Q: What are we starting from?

A: The target is an HTH araC/xylS-type domain-containing protein from Bacteroidales, possibly just one domain of it: MANFILFTEYPYIRQFITQIAKNKLAEGNSVAQVAYELGFEYPQHLSRMFKKQTGMTPSEYYESFRRK

The starting binder is a nanobody: QVQLVESGGGSVQAGGSLRLSCAASGRSISNFNVAWFRQAPGKERENVAVIDGRRGKAYYAESVKGRFTISRDNAKNTVYLQMNSLKPEDTAVYYCAALEIPSSPDYEGDPEDYWGQGTQVTVSS

In silico complex, binder last:
């Protein structure tokens, strides 16, 4: 039940877009470039969505990837 | 508010094609990221494709890349999914969904997904 509840409460478009953002960040694109390519006029909106989805900002995610 | 109505579903033989439409009313689709999802019986809903409202850039799930094309017509306020080379594994209810793109730097709301009721696609072997 808990796993099923987590899936039903998760916003699926946000998940799809967040995965694309992760891939682009891993390719070395800046946060601003990723926001632009995903249709965000203002990068802070991507950052807020990304943090809600992953627990960290795009910048923090990029830094954690680089340190691994 | 935006309302979404899917159409174009039906039955087709494997290898065939279908074109789904997602007609929006109430708001312009250019202010939304619009996506197609699908759910087969007994399976979890999965991502199919998304098209960005500002530039029209499209992204696809790997399982449909090269076979499906998402597009939009802003004048008709409609998003399409062209499905070619259909396989029995593509059998599912297909849903259109939209997520608003915030247009102001001061926007602090959590945009909600808007969902259509779905359209059935059945692919026979």
């Amino acid at each position: 039940m808990a796993n099923f509840i987590l899936f039903t409460e998760y916003p699926y478009i946000r998940q799809f877009i967040t995965q694309i953002a992760k891939n682009k960040l891993a390719e070395g694109n800046s946060v601003a470039q990723v926001a632009y390519e995903l249709g965000f006029e203002y990068p802070q909106h991507l950052s807020r969505m990304f943090k809600k989805q992953t627990g960290m900002t795009p910048s923090e995610y990029y830094e954690s990837f680089r340190r691994k | 508010q935006v309302q979404l109505v899917e159409s174009g579903g039906g039955s087709v033989q494997a290898g065939g094609s279908l074109r789904l439409s997602c007609a929006a009313s109430g708001r312009s689709i250019s202010n939304f990221n619009v996506a197609w999802f699908r759910q087969a019986p007994g399976k979890e809903r999965e991502n199919v494709a998304v098209i960005d409202g500002r530039r029209g850039k499209a992204y696809y799930a790997e399982s449909v890349k090269g076979r499906f094309t998402i597009s939009r017509d802003n004048a008709k306020n409609t998003v399409y999914l062209q499905m070619n080379s259909l396989k029995p594994e593509d059998t599912a209810v297909y849903y259109c969904a939209a997520l608003e793109i915030p247009s102001s730097p001061d926007y602090e709301g959590d945009p909600e997904d808007y969902w259509g009721q779905g359209t059935q696609v059945t692919v026979s072997s």

Numbering is sequential along each chain, not by an antibody scheme. All structures and binding effects here are computed from models, not measured.

Q: Where does the nanobody sit?

A: Its framework and CDRs cover a hydrophobic helical face of the target, including Y12, I13, F16, I17 and I20. CDR2 also reaches target residues Y36 to E41, and CDR3 reaches Y42 to K52. Each step is compared with the reference, the best design so far, which is initially the starting one.

Q: What does the binder edit A35L do, in CDR1?

A: The alanine packs against target I13. Leucine is predicted to weaken binding, so it is dropped. No reliable pose emerges, possibly because the larger side chain lacks room.

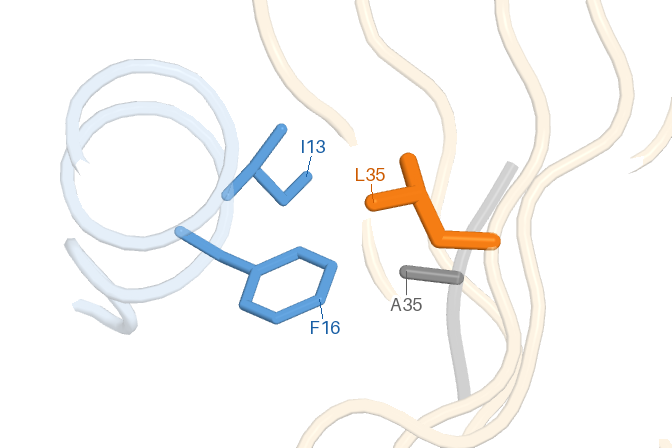
Binder edit A35L near target I13 and F16, with the old side chain gray, the new one orange and target residues blue. Dashes in these pictures mark polar contacts in a single prediction; the discussion ignores those that don't recur across predictions.

Q: And A97Y, in CDR3?

A: This alanine also rests on target I13. Computed binding goes down, and the reference stands. The nanobody's placement becomes uncertain, perhaps through crowding by the ring.

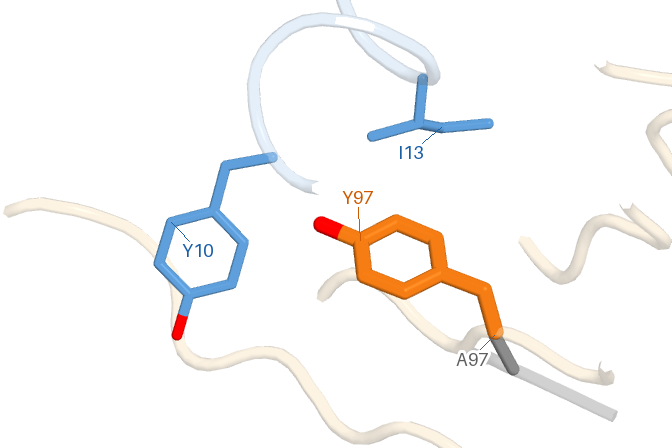
A97Y beside target Y10 and I13.

Q: What about A97F, the same ring without the hydroxyl?

A: Again the alanine against target I13 is replaced. Predicted affinity decreases, with no dependable pose, so A97 stays. Both rings fare poorly, which suggests bulk is the problem.

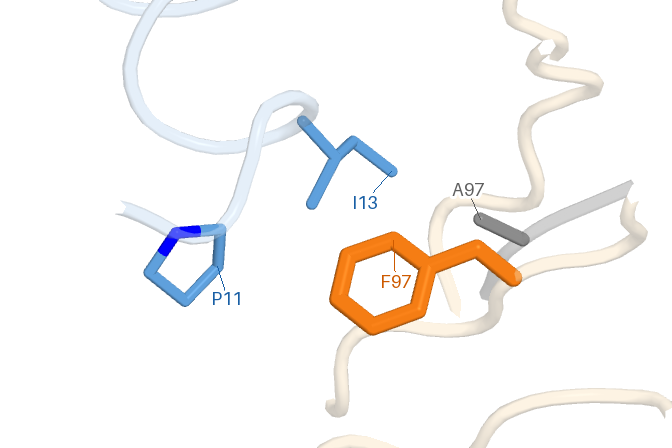
A97F beside target P11 and I13.

Q: How does G109D fare?

A: This CDR3 glycine only grazes target R48. Computed binding is essentially unchanged, and the edit is not kept. The aspartate finds no lasting partner, probably explaining its neutrality. Elsewhere, binder D52 meets target L38, and binder D113 forms a salt bridge with target R14.

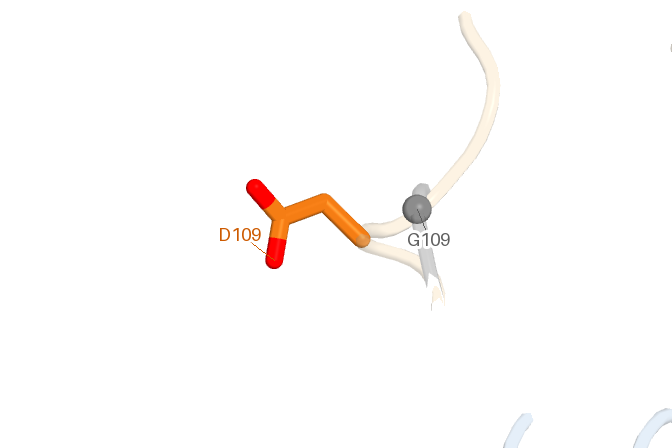
G109D, with no target residue close enough to draw.

Q: What happens with L99F?

A: The CDR3 leucine lies against target I13 and R14. Phenylalanine is predicted to weaken binding and is set aside. The model cannot settle on a pose; a rigid ring may not fit where the leucine does.

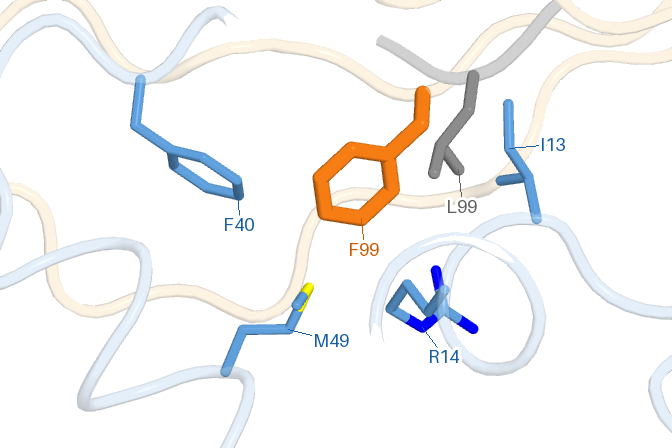
L99F among target I13, R14, F40 and M49.

Q: And P105G, further along CDR3?

A: The proline packs on target Y42, and its backbone hydrogen-bonds to target Q44. Computed binding goes down, so proline remains. The resulting pose is unreliable. Glycine removes a packing surface and loosens the backbone, and either could matter.

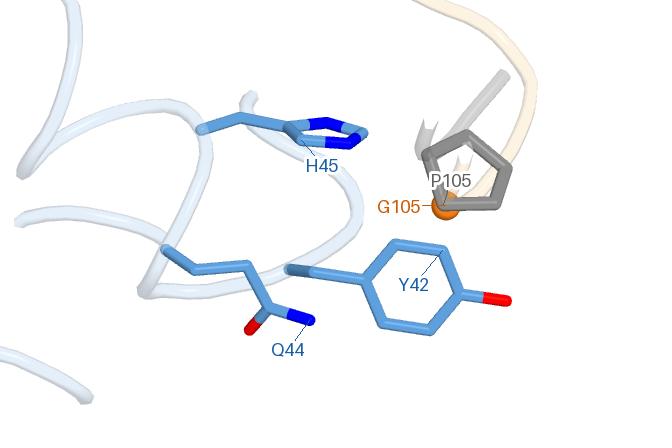
P105G near target Y42, Q44 and H45.

Q: What does L99W do?

A: It replaces the leucine touching target I13 and R14. Predicted affinity decreases, and the reference holds. As with phenylalanine, no convincing pose appears, consistent with too little space for an aromatic ring.

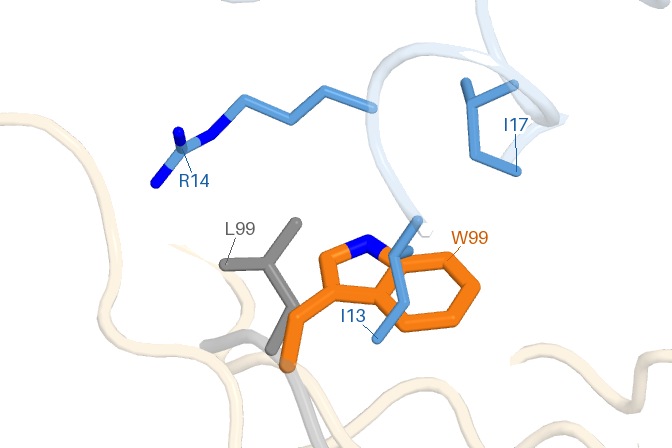
L99W near target I13, R14 and I17.

Q: What about R55F, in CDR2?

A: The arginine packs on target Y36 and hydrogen-bonds to its backbone. Computed binding holds about level, so the edit is not adopted. Phenylalanine retains the packing without the hydrogen bond, suggesting that bond is dispensable. Binder D113 gains a salt bridge with target R14, while binder R54 loses one with target E41.

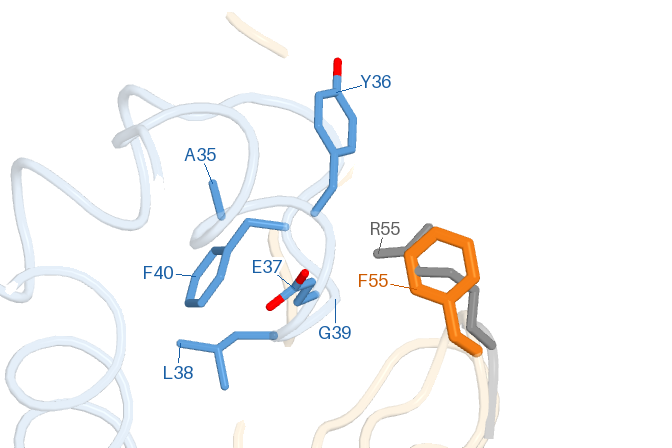
R55F alongside target residues A35 to F40, including Y36.

Q: How does N33D fare, in CDR1?

A: The asparagine sits against target I17. Aspartate is predicted to weaken binding and is discarded. There is no trustworthy pose to inspect, but burying a charge beside isoleucine would probably be costly.

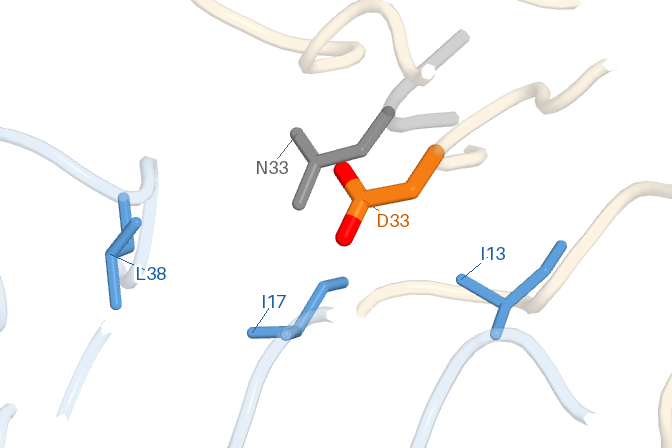
N33D near target I13, I17 and L38.

Q: And R55L?

A: This replaces the arginine that packs and hydrogen-bonds at target Y36. Predicted affinity increases, and R55L enters the reference. Leucine keeps only the packing, with the same exchange of salt bridges seen for phenylalanine. A smaller nonpolar side chain may fit better, though the contacts do not explain the difference.

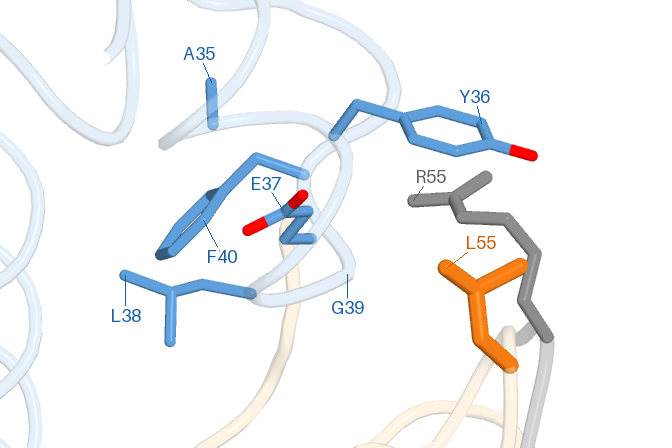
R55L alongside target residues A35 to F40, including Y36.

Q: What does A35S do?

A: It adds a hydroxyl to the alanine against target I13. Computed binding goes down, so A35 stays. The pose is again uncertain. Taken with leucine, this suggests the spot needs something both small and nonpolar.

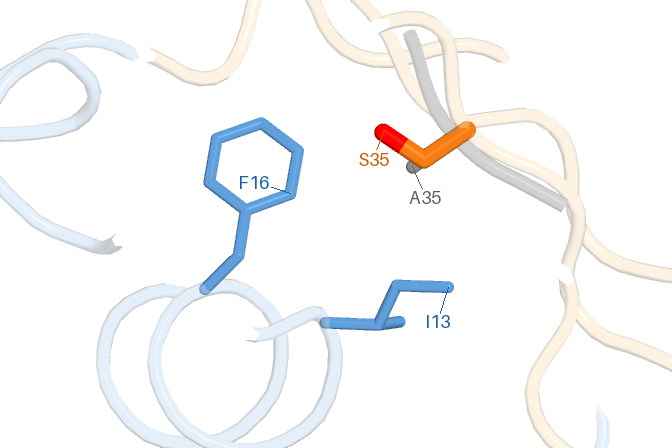
A35S beside target I13 and F16.

Q: What about Y59F, in CDR2?

A: In the reference, this tyrosine contacts target I5, I20, K24 and L38 and hydrogen-bonds to the backbone of target E37. Predicted affinity hardly moves, and tyrosine is retained. Phenylalanine loses the hydrogen bond and I5 but keeps the other packing, so the ring probably matters most. Nearby, binder D52 meets target L38, and binder K57 trades its closeness to the like-charged target K24 for contact with target E37.

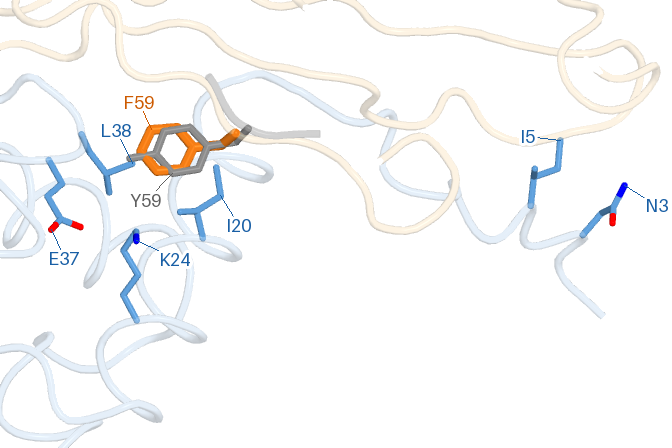
Y59F among target I5, I20, K24, E37 and L38.

Q: How does N33L fare?

A: The asparagine now both touches target I17 and hydrogen-bonds to the backbone of target L38. Computed binding goes up sharply, and the edit joins R55L in the reference. Leucine packs on target I17 and F40, while binder D52 gains target L38 and binder A97 loses target I13. Filling this hydrophobic patch probably outweighs the lost hydrogen bond, which also fits aspartate's poor showing.

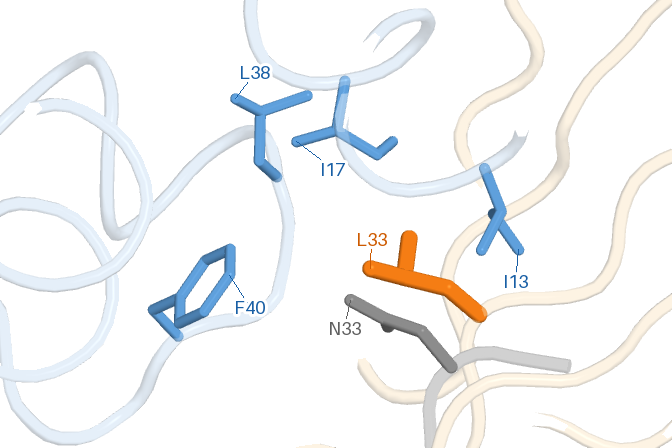
N33L among target I13, I17, L38 and F40.

Q: And A98W, in CDR3?

A: The alanine only brushes target I13. Tryptophan is predicted to weaken binding and is left out. It makes equally little contact, so the interface offers no clear explanation.

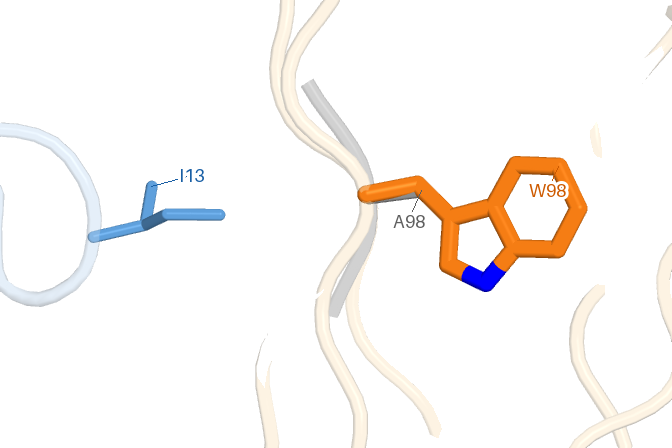
A98W near target I13.

Q: What happens with R54N, in CDR2?

A: The arginine currently packs on target G39. Predicted affinity decreases steeply, so R54 stays. Asparagine scarcely reaches G39, though that alone seems too little to explain the drop. Losing a positive charge near target E41 may contribute, even though this reference lacks the salt bridge.

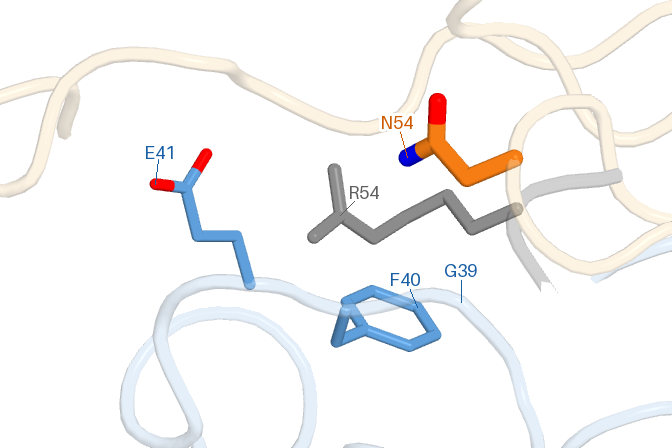
R54N near target G39, F40 and E41.

Q: What about D52N, also in CDR2?

A: The aspartate rests on target L38 and G39. Asparagine is predicted to strengthen binding and is carried forward. It keeps both contacts and adds a hydrogen bond to the backbone of target E37. The likely reason is that its amide can donate to a carbonyl, which a charged aspartate cannot do.

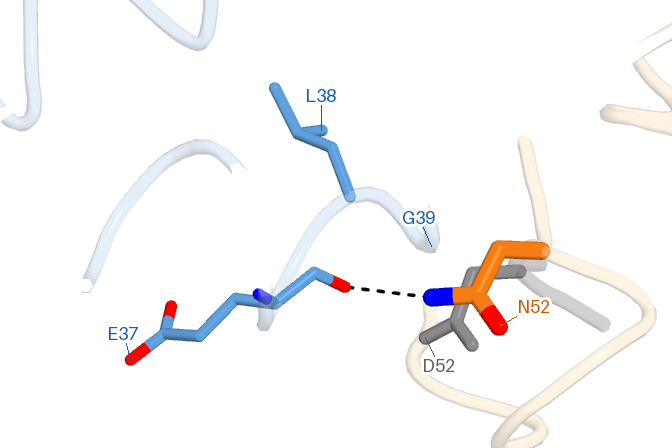
D52N beside target E37, L38 and G39.

Q: And L99I?

A: The leucine still packs on target I13 and R14. Computed binding stays about the same, and the reference is unchanged. Isoleucine makes the same contacts, suggesting that an aliphatic side chain of this size fits where rings do not.

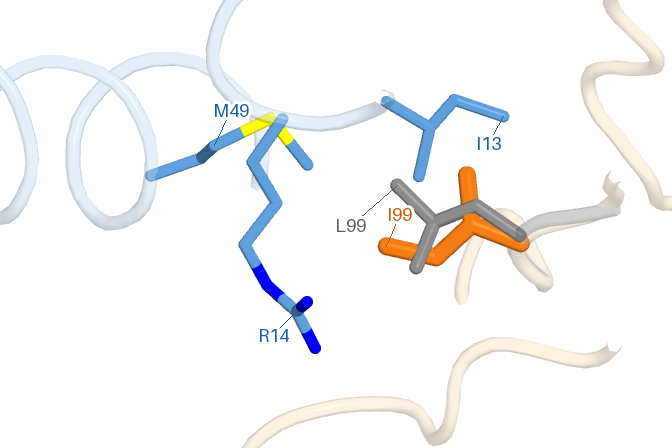
L99I near target I13, R14 and M49.

Q: Which design comes out best overall?

A: The one carrying R55L, N33L and D52N. Its interface is confidently modelled, and its predicted binding is far stronger than the start's: QVQLVESGGGSVQAGGSLRLSCAASGRSISNFLVAWFRQAPGKERENVAVINGRLGKAYYAESVKGRFTISRDNAKNTVYLQMNSLKPEDTAVYYCAALEIPSSPDYEGDPEDYWGQGTQVTVSS

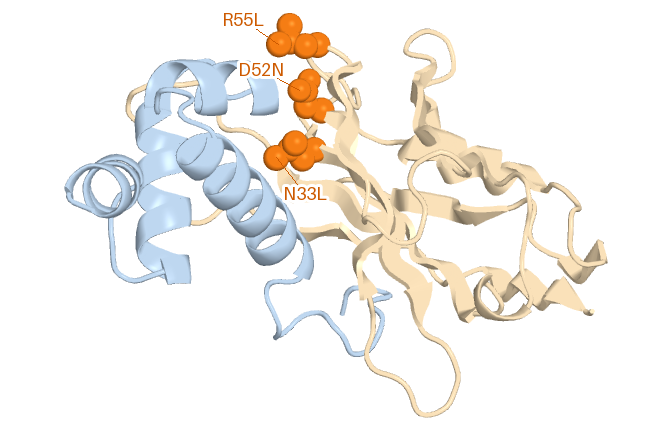
The final complex, with the target pale blue, the binder pale orange and side chains differing from the start as orange spheres.

Q: So what does this target want from a binder?

A: The predictions favor closely fitted nonpolar packing on its helical face. Binder L33 covers target I17 and F40, and binder A97 and L99 lie on target I13. The binder's F37, R45, N47, V50 and W115, never edited here, cover target Y12 and F16 between them.

In CDR2, they favor a neutral hydrogen-bond donor at 52 for the target's E37 backbone, leucine at 55 against target Y36, and an aromatic ring at 59 over target I20, K24 and L38. They also favor keeping arginine at 54, whose salt bridge with target E41 is back in the final model. In CDR3, binder P105 holds target Y42 and Q44, and binder D113 pairs with target R14.

The binder changes they disfavor are leucine or serine in place of A35, aromatic rings at 97, 98 or 99, a negative charge at 33, asparagine at 54 and glycine at 105.